# Mutating a nanobody against a Ciona AD domain-containing protein

The target is an AD domain-containing protein from Ciona, and the sequence used here may cover just one domain. The binder is a nanobody, numbered sequentially along its chain.

Target sequence: KEWVGYSVNEILKLLNTKVEIVLKNGKKVTGSVYTIDPVTHTIVVYQDQKISTIFGHSVKSVEVLIESTQQMREKLDKLLEKNEKLFDHEYLRSRKLELEKWFVKNRIPIEISDDKLCVADVVTILPPYDVDSCHASNEIILSRIQKLISTMPQ

Starting nanobody: QVQLQESGGGLEQAGDSLRLSCAASGLTYGLNFTGWFRQAPGKEREFVAYINRSGDSIYYTNSVKGRFTISRDNAKNTVYLQMNSLKPEDTAVYYCARALDLASILFQDDIKYWGQGTQVTVSS

In silico complex, binder last:
Amino acid sequence: KEWVGYSVNEILKLLNTKVEIVLKNGKKVTGSVYTIDPVTHTIVVYQDQKISTIFGHSVKSVEVLIESTQQMREKLDKLLEKNEKLFDHEYLRSRKLELEKWFVKNRIPIEISDDKLCVADVVTILPPYDVDSCHASNEIILSRIQKLISTMPQ
Amino acid sequence: QVQLQESGGGLEQAGDSLRLSCAASGLTYGLNFTGWFRQAPGKEREFVAYINRSGDSIYYTNSVKGRFTISRDNAKNTVYLQMNSLKPEDTAVYYCARALDLASILFQDDIKYWGQGTQVTVSS
């Protein structure tokens, strides 16, 4: 059976399993299935602390080496939940405004530009607007901005 | 010892122009950033603009972009703020400040060298 012919239900059974993927060029990839695109059959695997993407049309076969465990499923579910706030538009809107108000209170020149908060032209703060969302080339300024964010009252 | 003196403030009508000067004296070696700040009655002092010594790092707060221009004359150790298309909202005491680095300008509580301020009043 061709890999791209697998149904959605068959694909879902492969999530969170350790598989060996044989490519049409003969190469093999082993890893834990993180997700599979049900349209393109592209496989995202976790292998050796790296995420790899394998395009569906390149796959010859997929063989399950280790069935999914509840512990493995829980780890992958938590990874997905960590990124959930990036898609919560109400949270993002509220966070952006509260962060702007906090910076204004502390007399830091901050401005909103679409989804970005900008400190002059040197720091950009992107969704989800946490400490790790700050981008700057000046490490001293970056550290100061990150500290300011971390002290914001909840 | 570093001393900063603002000058050029005054009373203007809305739409008029005014040029502020910030002259520095003393040992200004290493104080490569100059900022303009302003404080309206009952409000916190706010950042307006900065310029570095070479003139290749300049930024304006959004409320003054397109109307104000910061410039410098290194031979005179002076920084200027050209204020065009003045609005009543521009009414404030204007302060200049000098700092070693941009971080001190952006975190103004770190700034050691301030001028005494010059009053700008814009009537409607």
């Amino acid at each position: 059976k061709e890999w791209v012919g697998y149904s959605v239900n068959e694909i879902l059974k492969l999530l969170n399993t350790k598989v060996e993927i044989v490519l049409k060029n003969g190469k093999k990839v082993t890893g834990s299935v993180y997700t599979i695109d049900p349209v393109t059959h592209t496989i995202v695997v976790y292998q050796d602390q790296k995420i790899s993407t394998i395009f569906g049309h390149s796959v010859k076969s997929v063989e399950v080496l280790i069935e999914s465990t509840q512990q493995m499923r829980e780890k992958l579910d938590k990874l997905l939940e960590k990124n959930e706030k990036l898609f919560d538009h109400e949270y993002l809107r509220s966070r952006k405004l509260e962060l702007e108000k906090w910076f204004v209170k502390n007399r830091i020149p901050i401005e909103i530009s679409d989804d970005k908060l900008c400190v002059a032209d040197v720091v950009t703060i992107l969704p989800p607007y946490d400490v790790d969302s700050c981008h700057a080339s000046n490490e001293i300024i970056l550290s100061r901005i990150q500290k300011l964010i971390s002290t914001m009252p909840q | 010892q570093v001393q900063l003196q603002e000058s050029g403030g005054g009373l203007e009508q809305a739409g008029d122009s005014l040029r502020l000067s910030c002259a520095a004296s003393g040992l200004t070696y290493g104080l490569n950033f100059t900022g303009w700040f302003r404080q309206a009655p009952g409000k916190e002092r706010e950042f307006v603009a900065y310029i570095n010594r070479s003139g290749d790092s300049i930024y304006y707060t959004n409320s003054v972009k397109g109307r104000f221009t910061i410039s410098r004359d290194n031979a005179k150790n002076t920084v200027y703020l050209q204020m065009n298309s003045l609005k009543p909202e521009d009414t404030a005491v204007y302060y200049c400040a000098r700092a070693l680095d941009l971080a001190s300008i952006l975190f103004q509580d770190d700034i050691k060298y301030w001028g005494q301020g010059t009053q700008v009043t814009v009537s409607s």

The target's site combines a nonpolar patch (I108, P109, V119, A120, V122, I140, I141 and I145) with the basic residues R107 and R144 and the acidic residues E111 and D121. The nanobody meets it through CDR3, CDR2 and part of the framework.

All structures and binding outcomes here are computed predictions, with nothing measured. Each variant is compared with its parent sequence, the best design up to that point.

## L106Y

If the binder undergoes L106Y, its complex with the target is predicted to form far less readily. The CDR3 leucine rests against the target's P109 and I141, whereas the tyrosine variant cannot be placed reliably. A large ring with a polar tip may fit this nonpolar spot poorly.

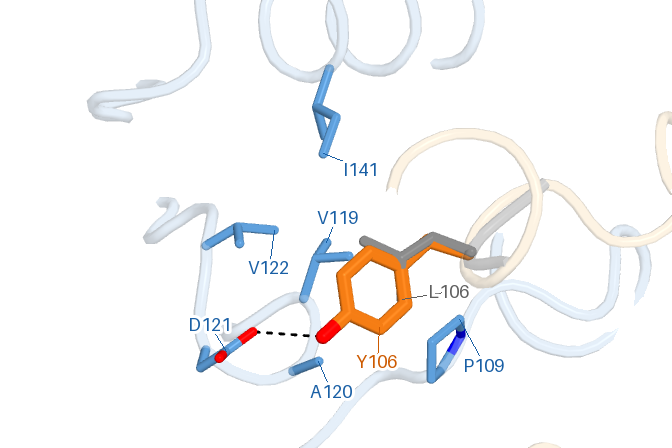
L106Y near target P109, V122 and I141, with the old side chain gray, the new one orange and target residues blue. These views use one predicted model apiece and draw its polar contacts as dashes; the text counts only contacts that most of the models share.

## Y59K, L102I and Q108E

The modelled interface after Y59K, L102I and Q108E is much less stable. In the parent, Y59 of CDR2 hydrogen-bonds to the target's E111 and lies against A120 and D121. In CDR3, L102 touches target V122 and I141, and Q108 touches R107. The variant has no dependable binding position, and no single mutation can be blamed.

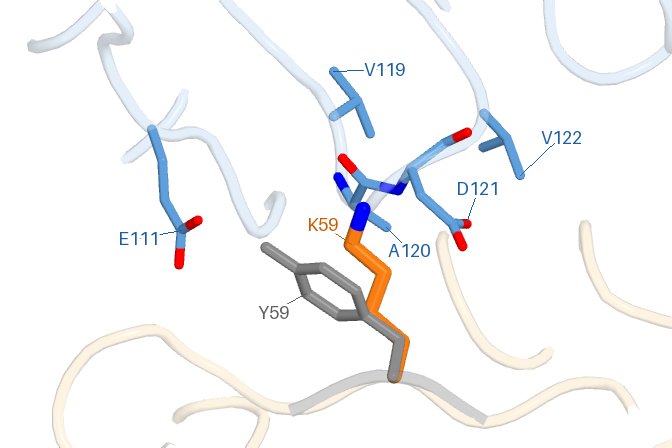
Y59K overlaid on the parent's pose, near target E111, A120 and D121.

## R53G

In our computational screen, R53G is predicted to strengthen binding. Neither residue at this CDR2 position keeps steady contact with the target. Elsewhere, framework E44 gains a salt bridge to the target's R107, and framework R45 no longer sits close to that like charge. The benefit may be indirect, through loop shape or reduced positive charge. R53G joins the parent sequence.

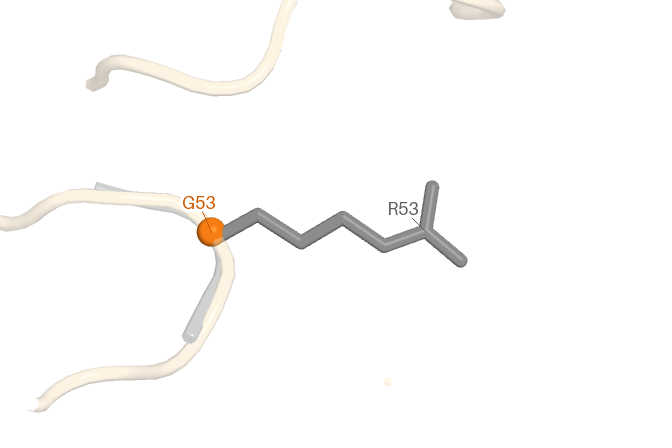
R53G, with no target residue near enough to be drawn.

## F107E

With F107E, the modelled complex seems far more loosely bound. The binder's F107, in CDR3, nestles against the target's I108, R144 and I145, but the glutamate variant finds no convincing placement. Although an acid could pair with R144, it probably cannot replace the ring's broad nonpolar surface between the isoleucines.

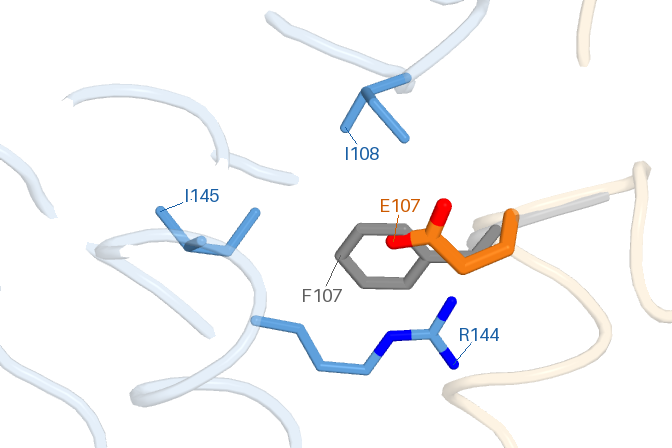
F107E overlaid on the parent's pose, near target I108, R144 and I145.

## Y59F, L102T and F107L

If the binder undergoes Y59F, L102T and F107L, the complex is expected to form much less readily, and its arrangement is uncertain. Y59F removes a hydroxyl at the residue that bonds to target E111, L102T puts a smaller, polar residue beside I141, and F107L shrinks the side chain facing I108 and I145. Any of these could contribute.

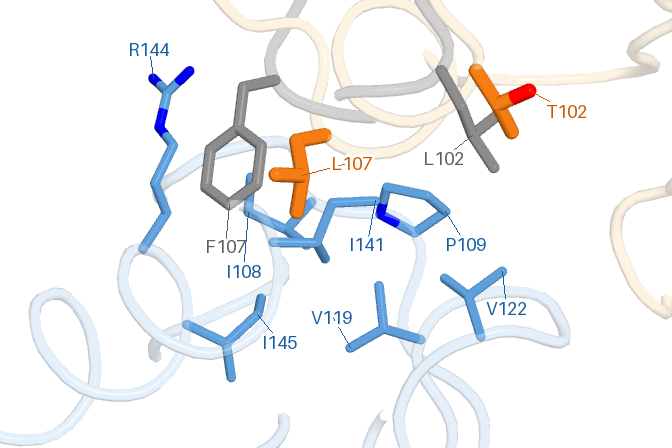
F107L and L102T overlaid on the parent's pose, near target I108, I141, R144 and I145.

## A103E

The predicted interface after A103E is about as stable as before. This CDR3 alanine touches only the target's I141, while glutamate also reaches I140 and forms a salt bridge with R144. Extra contacts need not help, perhaps because stripping water from a charge offsets the gain. The parent keeps alanine.

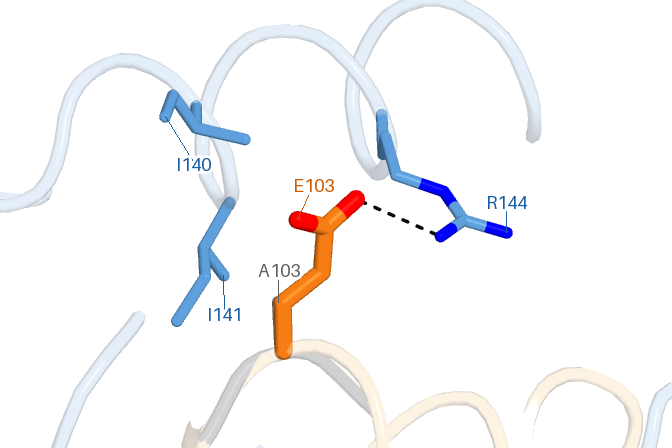
A103E beside target I140, I141 and R144.

## D110Q

Our screen predicts that D110Q greatly weakens binding. The CDR3 aspartate forms a salt bridge with the target's R144, which neutral glutamine only grazes. The binder's Y50, in CDR2, also loses a hydrogen bond to D121, and R45 again approaches target R107. The charge pair probably helps hold the wider interface in place.

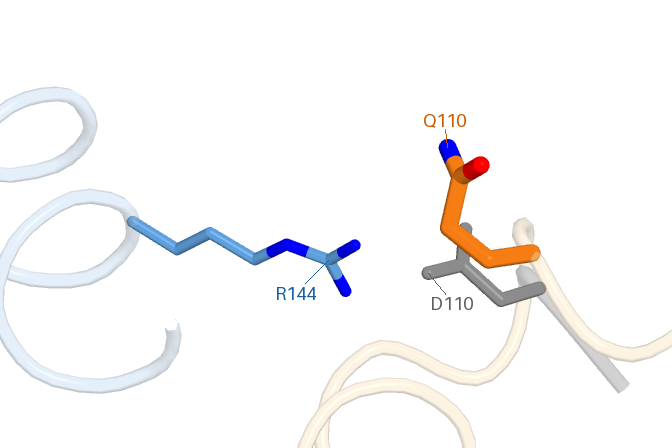
D110Q beside target R144.

## Y59L

With Y59L, the predicted complex seems much more loosely bound. Leucine touches the target's V122 but gives up tyrosine's hydrogen bond to E111 and its contacts with A120 and D121. The bond from binder Y50 to D121 disappears too. A purely nonpolar side chain appears ill suited to this acidic edge.

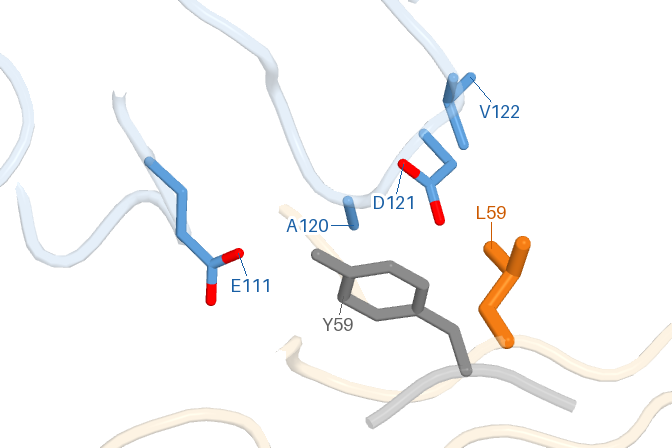
Y59L among target E111, A120, D121 and V122.

## L106I

If the binder undergoes L106I, the complex is predicted to form more readily. Isoleucine keeps the contact with target P109 and trades I141 for V122, while the binder's F107 now reaches I141. Branching closer to the backbone may let these two CDR3 residues share the nonpolar patch more snugly. L106I is carried forward alongside R53G.

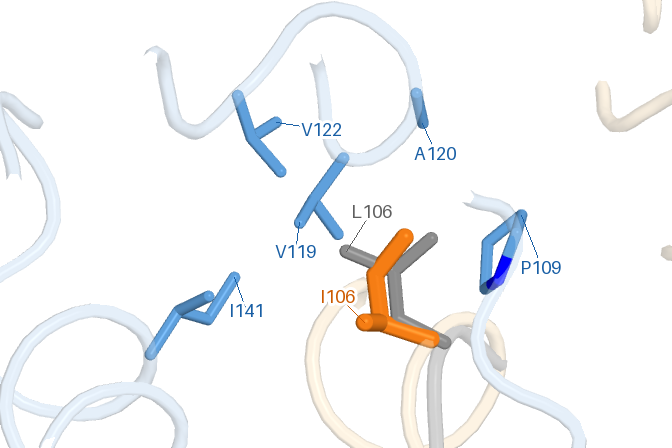
L106I among target P109, V122 and I141.

## Y59V, I106V and D110S

The computed interface after Y59V, I106V and D110S is far less stable, with no trustworthy binding geometry. The mutations remove the tyrosine that bonds to target E111, shorten the side chain against P109 and V122, and take away the charge paired with R144. This variant cannot show whether valine alone is tolerated at 106.

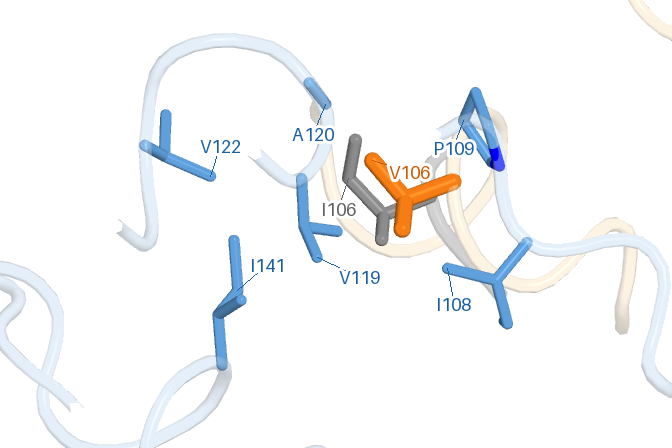
I106V near target P109, V122 and I141.

## D109Q

In the screen, D109Q is predicted to weaken binding sharply. This CDR3 aspartate forms a salt bridge with the target's R107, whereas glutamine loses that pairing and merely brushes R144. As at position 110, a neutral amide seems a poor substitute for an acid facing arginine.

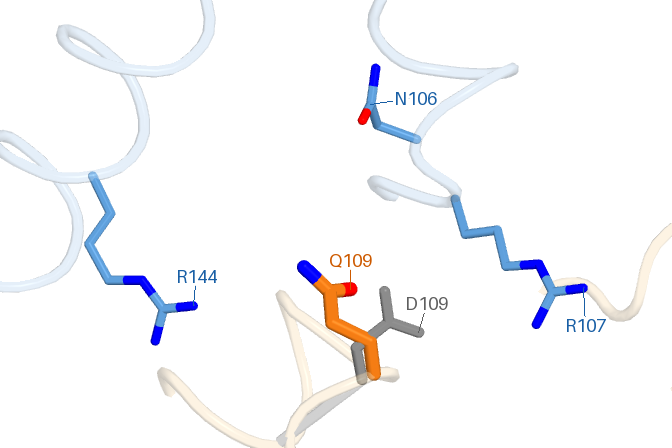
D109Q near target N106, R107 and R144.

## Y59A

With Y59A, the complex seems far more loosely bound in the model. Alanine retains only the contact with target D121. The binder's F47 gains contact with A120 and its K65 forms a salt bridge with D121, but Y50 loses its bond to D121 and F107 leaves I141. Together with Y59L, this suggests that tyrosine's ring, hydroxyl or both help seat the nanobody.

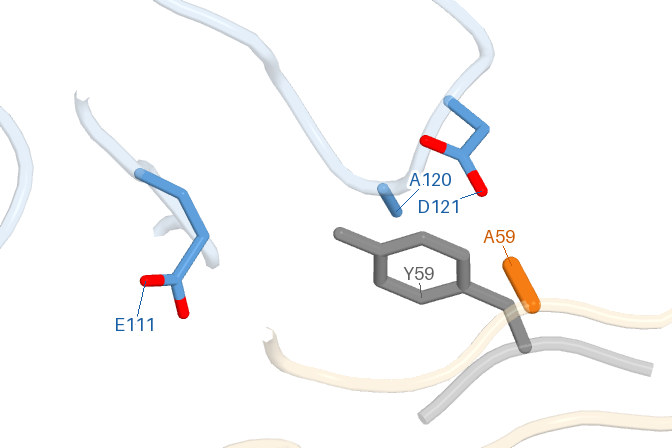
Y59A near target E111, A120 and D121.

## I106Q

If the binder undergoes I106Q, the complex is expected to form far less readily. Isoleucine sits against the target's P109 and V122, while the glutamine variant has no reliable placement. These nonpolar side chains offer an amide no hydrogen-bond partner, so burying it is probably costly.

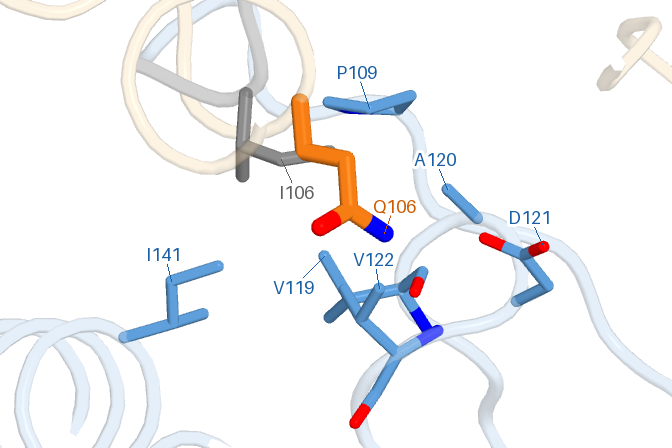
I106Q overlaid on the parent's pose, near target P109, V122 and I141.

## D110E

The modelled interface after D110E is less stable. Glutamate preserves the salt bridge with the target's R144, yet the binder's F107 loses contact with I141 and its E44 no longer lies snugly against target R107. The extra methylene may shift the nanobody, which would mean that length matters here as well as charge.

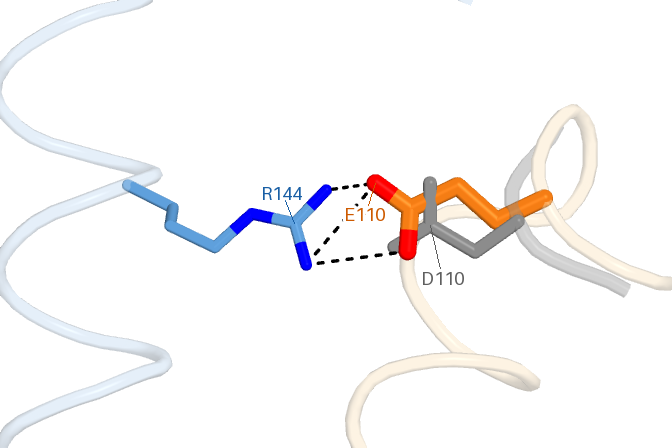
D110E beside target R144.

## Y29S, A103E and S104E

Our screen predicts that Y29S, A103E and S104E together strengthen binding. Positions 29 in CDR1 and 104 in CDR3 make no steady target contact before or after. E103 again extends from target I141 to I140 and forms a salt bridge with R144. The binder's Y59 gains a hydrogen bond to the backbone of A120, and I106 reaches V119.

A103E alone made little difference in an earlier parent, so the gain cannot be assigned to it, or to either other mutation. All three enter the parent sequence.

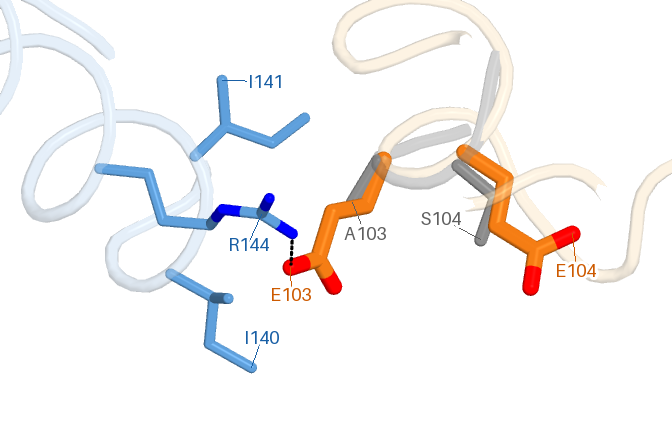
A103E and S104E, with target I140, I141 and R144.

## F33Y

With F33Y, the predicted complex seems about as tightly bound. Neither ring at this CDR1 position contacts the target steadily. Framework N62 loses a hydrogen bond to the target's E111, with no evident overall cost. The parent keeps phenylalanine.

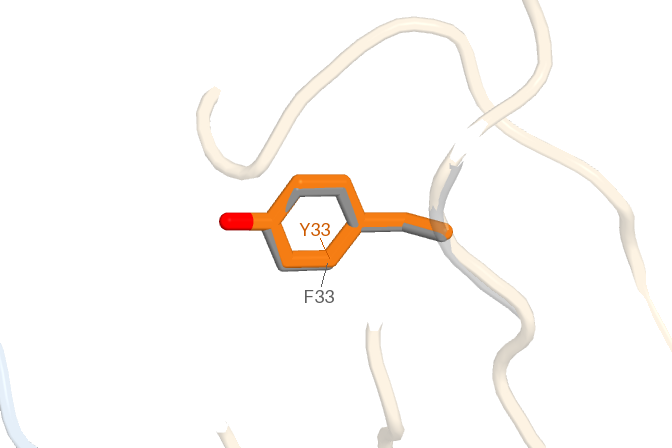
F33Y, with no target residue close enough to appear.

## The final design and what the target favors

The best design carries Y29S, R53G, A103E, S104E and L106I. It is predicted to bind far better than the starting nanobody, and its interface is modelled with confidence.

Final nanobody: QVQLQESGGGLEQAGDSLRLSCAASGLTSGLNFTGWFRQAPGKEREFVAYINGSGDSIYYTNSVKGRFTISRDNAKNTVYLQMNSLKPEDTAVYYCARALDLEEIIFQDDIKYWGQGTQVTVSS

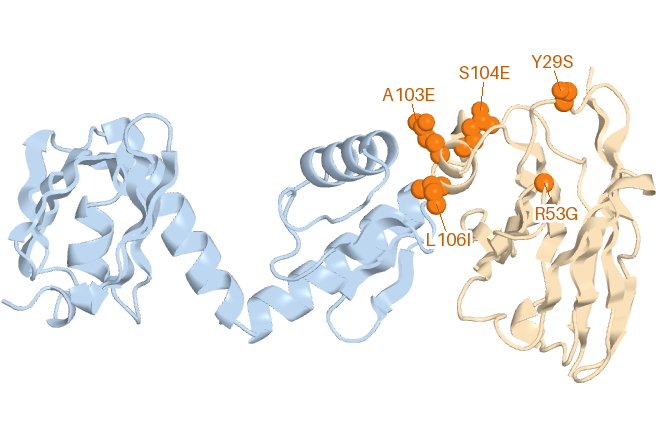
The final complex, with the target pale blue, the binder pale orange and the mutated side chains as orange spheres.

The predictions favor a nonpolar CDR3 center. Isoleucine at 106 fits the target's P109, V119 and V122, while phenylalanine at 107 covers I108, I141, R144 and I145. The binder's L102 and F47 add contacts with V122 and P109, though neither is tested alone.

Around that center, the predictions favor acids facing the target's arginines, especially D109 against R107 and D110 against R144. The binder's E44 and E103 add salt bridges to R107 and R144, respectively, with less evidence that they are needed. At the acidic edge, tyrosine is preferred at 59, where it ends up bonded to the backbone of target A120. Nearby, the binder's Y50 bonds to D121, and its T61 and N62 bond to E111.

The changes to avoid, by these predictions, are tyrosine or glutamine at 106, an acid at 107, loss of charge at 109 or 110, a longer acid at 110, and leucine or alanine in place of Y59.